User: An arginine juts from a helix of my target, a bacterial nucleotidyltransferase domain-containing protein, and meets two aspartates on a nanobody. What does this site favor?

Target: MKSSAELDMVAGLADFLRSDENVIFAILFGSTAKGLSRKGSDLDVAISFREPPEGLEILAYIRSLSERAGRDVHLTILNSASALLRHQVMKYGRPITIKDRREYIGFREKTITDYQEYKYISGMNVYD

Starting nanobody: EVQLVESGGGLVQAGGSLRLSCVASGIIDSLIFMAWYRQPPGNERDWVATIVDDFPSYADSVKGRFTVSRDNAKNTLYLQMNSLEPEDTATYYCWDYDRKIWGQGTLVTVSS

Predicted starting complex, target first:
Amino acid sequence: MKSSAELDMVAGLADFLRSDENVIFAILFGSTAKGLSRKGSDLDVAISFREPPEGLEILAYIRSLSERAGRDVHLTILNSASALLRHQVMKYGRPITIKDRREYIGFREKTITDYQEYKYISGMNVYD
Amino acid sequence: EVQLVESGGGLVQAGGSLRLSCVASGIIDSLIFMAWYRQPPGNERDWVATIVDDFPSYADSVKGRFTVSRDNAKNTLYLQMNSLEPEDTATYYCWDYDRKIWGQGTLVTVSS
């Protein structure tokens, strides 16, 4: 997030997500969250919903996000994301809206537990 | 008519520590979505840290050394900087995402 225009875009996106009653929390991740994004690159947004969108609702929601951001958005629906993806989002992402602290803390705790189980089943080091 | 004022910068030897403050003036409800940026001499502003409510995130270059925190009762955002290195030399700015305003900046110089 290096330019004034990019900072304004993130602020506007956070305002939109805060106003949406269906959004519990949202996290920017990928190269944009690490400060490595180039102008014109896609924006990676992970969202936890009260009632996750399905089918064509997903495409409509992506369109809404992309219009607000002024660039293409890749949406990750955290409600059904894999343990590995949730771990990556939590480890490398930066939250931009948190509307329910208890739900967010619960999600973090469950992600830690699920990722430890994923590592154990896959043969990775459980203690790292 | 809210202004952000950073303070706490100065000259420090490598390995040292500094605590920066960003105080919001005027009547505000809270400092929910805030960030720290820094601008090294002759370079662009780089992201340092963000905080949403009580949940921080950090750039890789400062993770483990810097800590962001907030005191809503004092309308103040803090940046605790430990194990400072010469490459941390920069003007440090706070940014308020909700109000879309920058502070004036505070200079940190880390000598070897």

Advisor: All structures and outcomes here are computed predictions, with no binding measurements behind them. Numbering runs sequentially along each chain, not by an antibody scheme. Each trial alters the template, the best nanobody so far.

User: What does V52I do? In CDR2, Val52 rests against the target strand from Pro95 to Ile98.

Advisor: It is predicted to be very damaging, and no reliable pose emerges. Isoleucine adds just one carbon, and the contacts do not explain so large an effect.

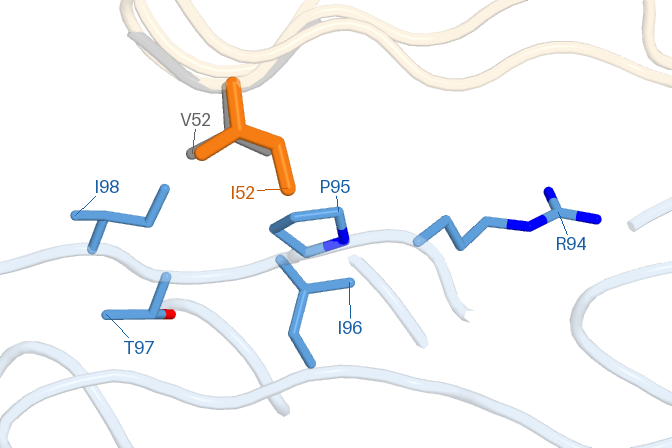
V52I laid onto the template's pose beside target Arg94 to Ile98, with the old side chain gray, the new one orange and target residues blue. The close-ups each come from a single predicted structure, whose polar contacts are dashed; some don't hold up in repeat predictions, and the text doesn't count them.

User: And F55Q with S57T? Phe55 sits among target Ile98, Arg101, Tyr104 and Ile105, while Ser57 touches target Arg94.

Advisor: The pair scores far below the template, with no settled placement. Losing an aromatic ring from a largely hydrophobic patch is a plausible cause, though neither replacement is isolated.

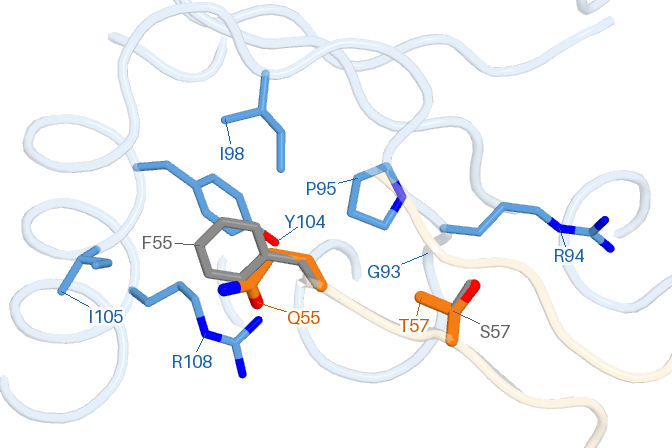
F55Q and S57T laid onto the template's pose, near target Arg94, Ile98, Tyr104 and Ile105.

User: In CDR3, Tyr97 covers Leu7, Val10 and Ala11 on a target helix. How does Y97L fare?

Advisor: The predicted effect is negative, and the pose becomes uncertain. Leucine may fit this stretch of helix less well than the flat ring.

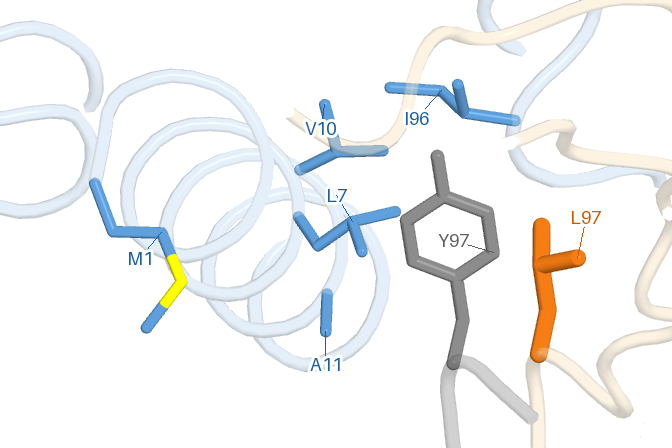
Y97L beside target Leu7, Val10 and Ala11.

User: What about D53W? Asp53 in CDR2 forms a salt bridge with target Arg101.

Advisor: It is predicted to be highly damaging, leaving no dependable complex. Tryptophan removes the charge and adds considerable bulk, and either could be responsible.

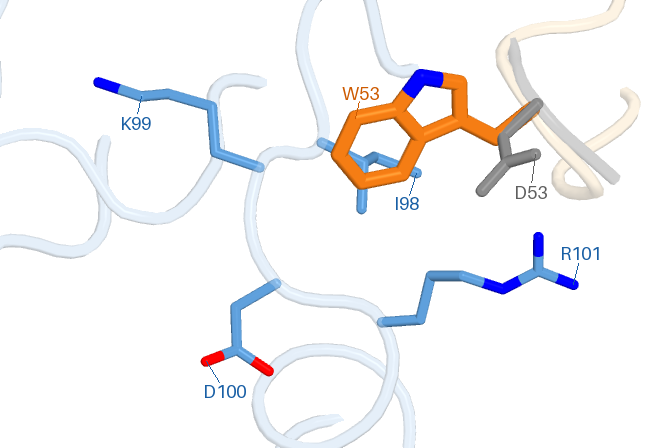
D53W laid onto the template's pose, near target Ile98 to Arg101.

User: Thr50 in CDR2 only grazes target Arg94. What happens with T50Q?

Advisor: It is predicted to be advantageous and enters the template. Gln50 lies against target Arg94 and hydrogen bonds to both that residue and the Pro95 backbone, while binder Ser57 loses its Arg94 contact. The longer amide probably reaches partners that threonine cannot.

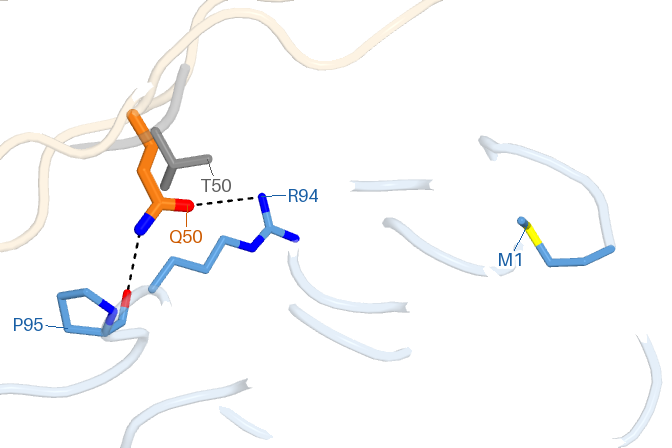
T50Q with target Arg94 and Pro95.

User: How about V52L with Y97I? Val52 now touches target Ile96 to Ile98, and Tyr97 meets target Val10 and Ala11.

Advisor: They are predicted to be tolerated, with no clear gain, so the template stays. Leu52 adds target Pro95, Ile97 keeps only target Ala11, and binder Phe33 leaves the helix. Gains on the strand may offset losses on the helix.

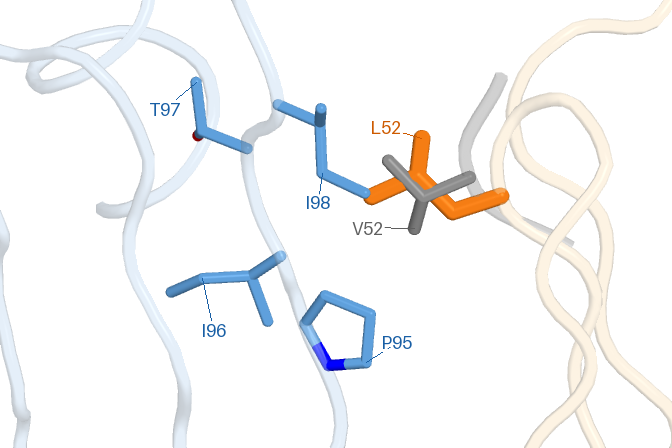
V52L against target Pro95 to Ile98.

User: And I32Y with V52I? Ile32 in CDR1 has no lasting contact, and Val52 lies along target Ile96 to Ile98.

Advisor: This trial scores far above the template, and both replacements are kept. Tyr32 hydrogen bonds to the backbone of target Ile98, and Ile52 spans target Pro95 to Ile98. Since V52I alone is damaging in the starting design, its value seems to depend on context, perhaps on Tyr32 and Gln50 securing the strand at either end.

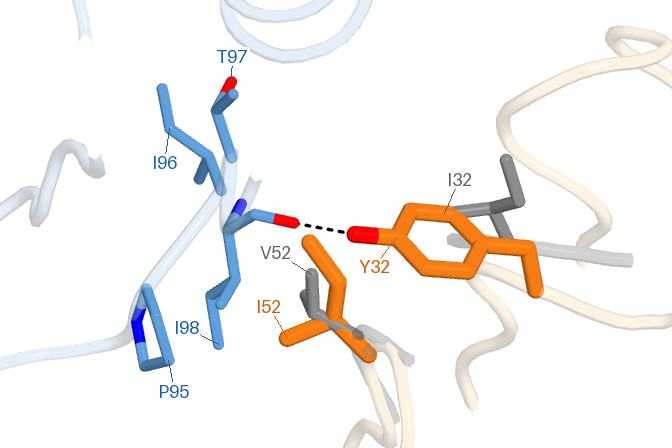
I32Y and V52I along target Pro95 to Ile98.

User: What follows from F33Y with S57T? Phe33 in CDR1 touches target Ile96, and Ser57 is back against target Arg94.

Advisor: The predicted effect is positive, and both join the template. Each keeps its partner, while target Lys34 trades binder Asp60 for Trp47 and comes near the like charge of binder Lys63. These shifts do not clearly explain the gain.

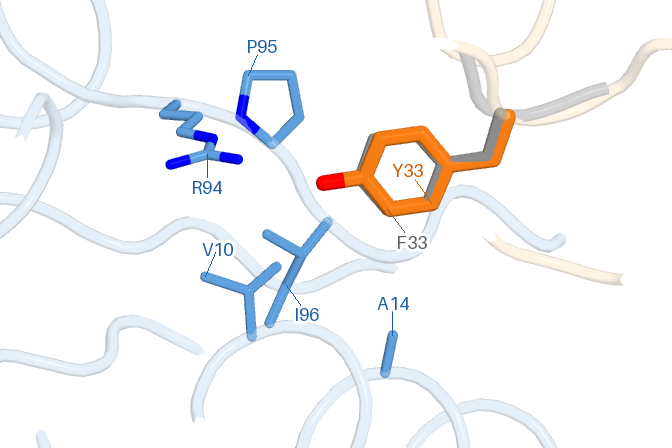
F33Y near target Val10, Ala14 and Ile96.

User: Asp53 and Asp54 both form salt bridges with target Arg101. What do D53E and D54G do together?

Advisor: They score far below the template. Both bridges disappear: Glu53 touches target Ile98 and makes a backbone hydrogen bond with Arg101, which Gly54 hardly reaches. Binder Tyr33 also takes over Tyr32's bond to the strand. Lost charge pairing and a looser loop may both contribute.

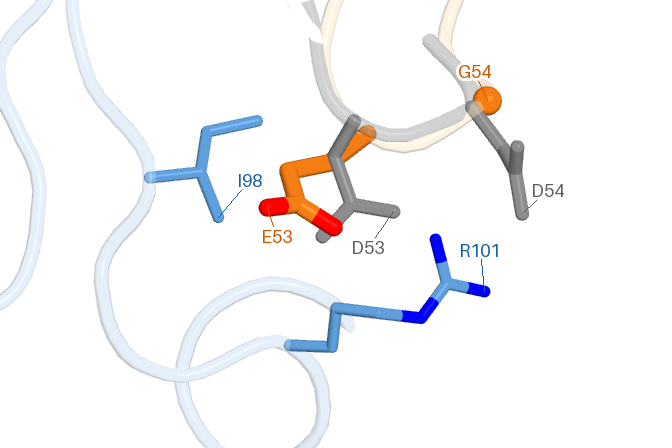
D53E and D54G beside target Ile98 and Arg101.

User: Suppose D53E comes with S30D instead? Asp53 pairs with target Arg101, while Ser30 in CDR1 has no regular partner.

Advisor: The predicted effect is neutral, and the template is unchanged. Asp30 finds no partner either, and Glu53 gives up the bridge for contact with target Ile98. That bridge seems dispensable while binder Asp54 remains.

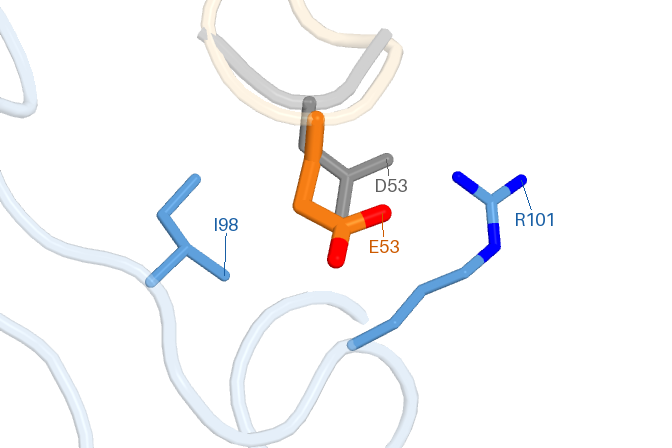
D53E with target Ile98 and Arg101.

User: What about I52V with Y58E? Ile52 covers target Pro95 to Ile98, and Tyr58 just brushes target Lys34.

Advisor: The pair scores below the template. Val52 loses target Pro95, Glu58 holds no contact, and binder Tyr37 parts from target Glu6. Reduced coverage of the strand may matter, but so may the new charge.

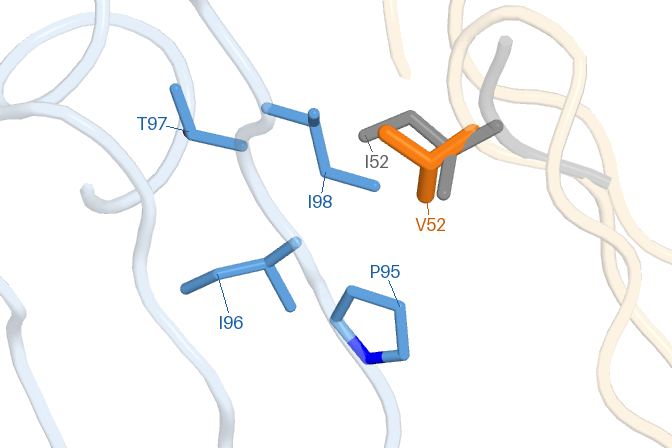
I52V against target Pro95 to Ile98.

User: And Q50T with Y97F? Gln50 hydrogen bonds to target Arg94 and Pro95. Tyr97 now also bonds to that arginine, besides touching target Val10 and Ala11.

Advisor: The predicted effect is strongly negative. Phe97 covers target Leu7, Val10 and Ala11, but Thr50 scarcely meets Arg94, and neither keeps its hydrogen bonds. Stripping polar partners from the arginine is the likely cost.

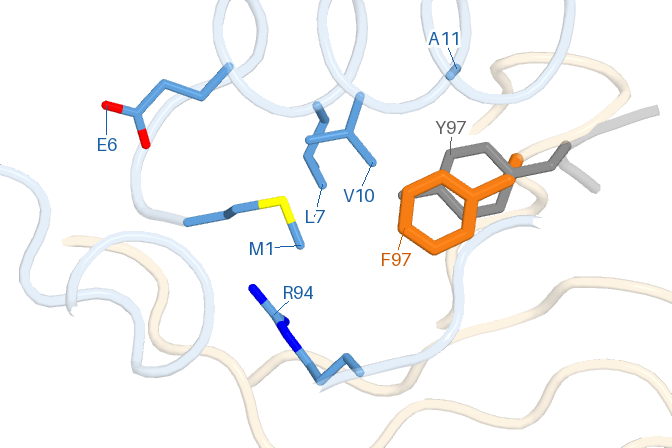
Y97F among target Leu7, Val10, Ala11 and Arg94.

User: How do D54Q and Y97E fare? Asp54 pairs with target Arg101, and Tyr97 links the target's helix to its Arg94.

Advisor: They are predicted to be severely damaging, and the nanobody cannot be placed with confidence. One removes a charge partner and the other puts a carboxylate by a nonpolar surface, so either may be at fault.

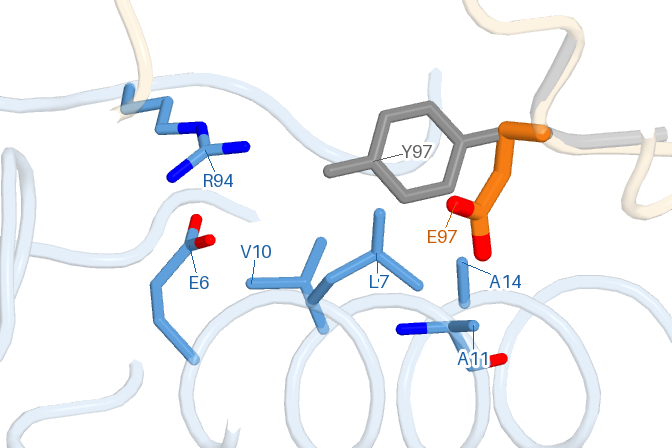
Y97E laid onto the template's pose, near target Val10, Ala11 and Arg94.

User: What of Y32R with I52D? Tyr32 bonds to the backbone of target Ile98, and Ile52 lies along the same strand.

Advisor: This trial scores far below the template and yields no trustworthy pose. Burying aspartate against a hydrophobic strand is probably costly, and arginine may not reproduce the tyrosine's bond.

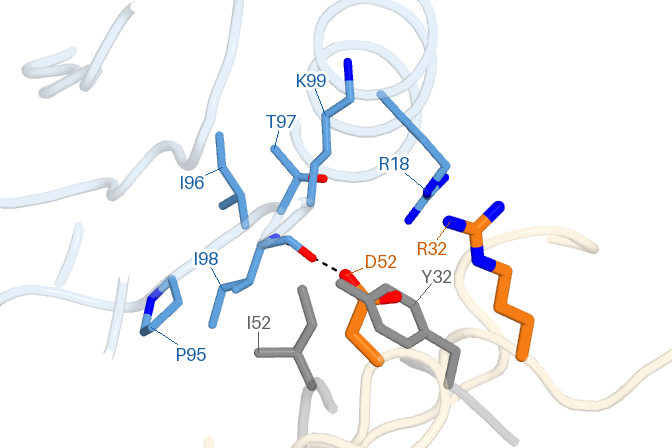
Y32R and I52D near target Arg18 and Pro95 to Lys99.

User: Trp95 in CDR3 leans on target Leu7. What does W95F change?

Advisor: It is predicted to be tolerated, but is not carried forward. Phe95 still meets target Leu7, which binder Tyr97 now touches too, so a smaller ring appears sufficient.

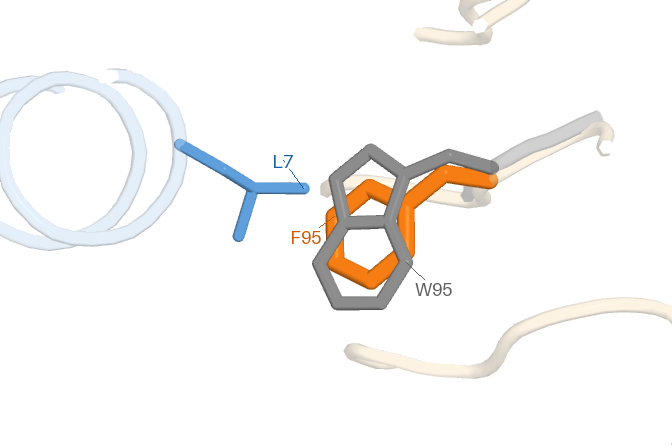
W95F against target Leu7.

User: And Y32D with Y33E? Tyr32 bonds to the backbone of target Ile98, and Tyr33 rests on target Ile96.

Advisor: The predicted effect is sharply negative, with no well-defined complex. Two adjacent acids probably supply neither the reach nor the nonpolar surface of the rings.

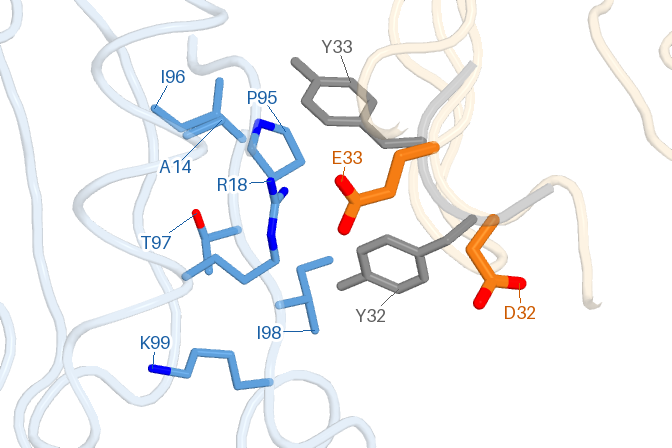
Y32D and Y33E laid onto the template's pose, near target Arg18, Ile96 and Ile98.

User: What about Q50H with F55W? Gln50 bonds to target Arg94 and Pro95, and Phe55 nestles among target Ile98, Arg101, Tyr104 and Ile105.

Advisor: Together they score far below the template, and the pose is unresolved. Histidine may miss glutamine's bonds, or tryptophan may overfill the patch.

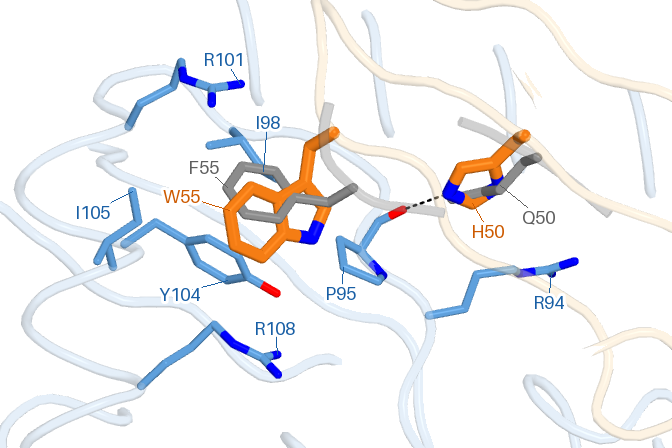
Q50H and F55W with target Arg94, Pro95, Arg101, Tyr104 and Ile105.

User: What does Q50T do alone, given Gln50's bonds to target Arg94 and Pro95?

Advisor: It is predicted to be very damaging. Thr50 makes neither bond, and binder Tyr37 and Trp47 lose target Glu6 and Lys34, respectively. This isolates position 50 and suggests that glutamine steadies the wider interface.

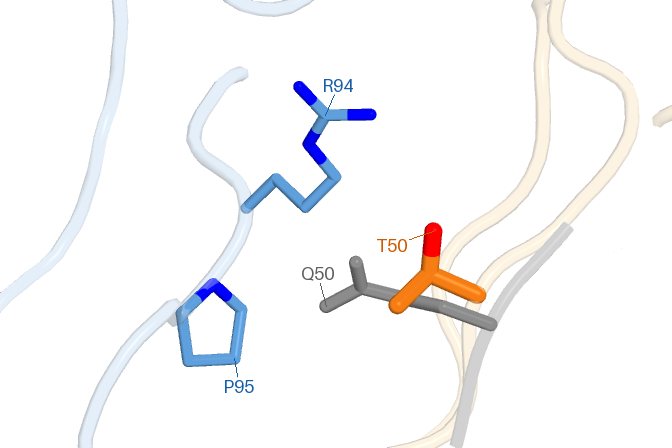
Q50T beside target Arg94 and Pro95.

User: Which design comes out best overall?

Advisor: The template carrying I32Y, F33Y, T50Q, V52I and S57T, which scores far above the start and has a confidently predicted interface.

Final nanobody: EVQLVESGGGLVQAGGSLRLSCVASGIIDSLYYMAWYRQPPGNERDWVAQIIDDFPTYADSVKGRFTVSRDNAKNTLYLQMNSLEPEDTATYYCWDYDRKIWGQGTLVTVSS

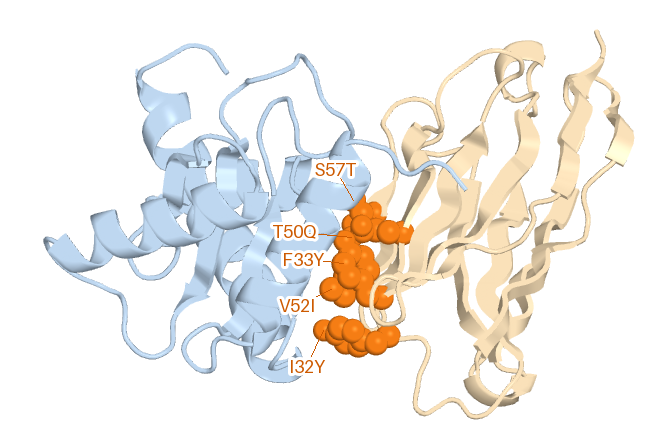
The final complex, with the target pale blue, the binder pale orange and side chains that differ from the start as orange spheres.

User: So what does this target want from a binder?

Advisor: The predictions favor hydrophobic contact flanked by hydrogen bonds along the target strand from Arg94 to Ile98. Binder Gln50 has the clearest individual support. Tyr32 and Ile52 are favored as a pair, as are Tyr33 and Thr57.

Around target Arg101, they favor an acidic partner, apparently binder Asp54 more than Asp53, with Phe55 in the neighboring hydrophobic patch. On the helix bearing target Leu7, binder position 95 accepts either tryptophan or phenylalanine, while Tyr97 offers both a ring for the helix and a hydroxyl for target Arg94.

They disfavor threonine at binder position 50, tryptophan at 53 and leucine at 97. On the weaker evidence of paired replacements, they also argue against charges at 32, 33, 52 or 97, and against giving up Asp54 or Phe55.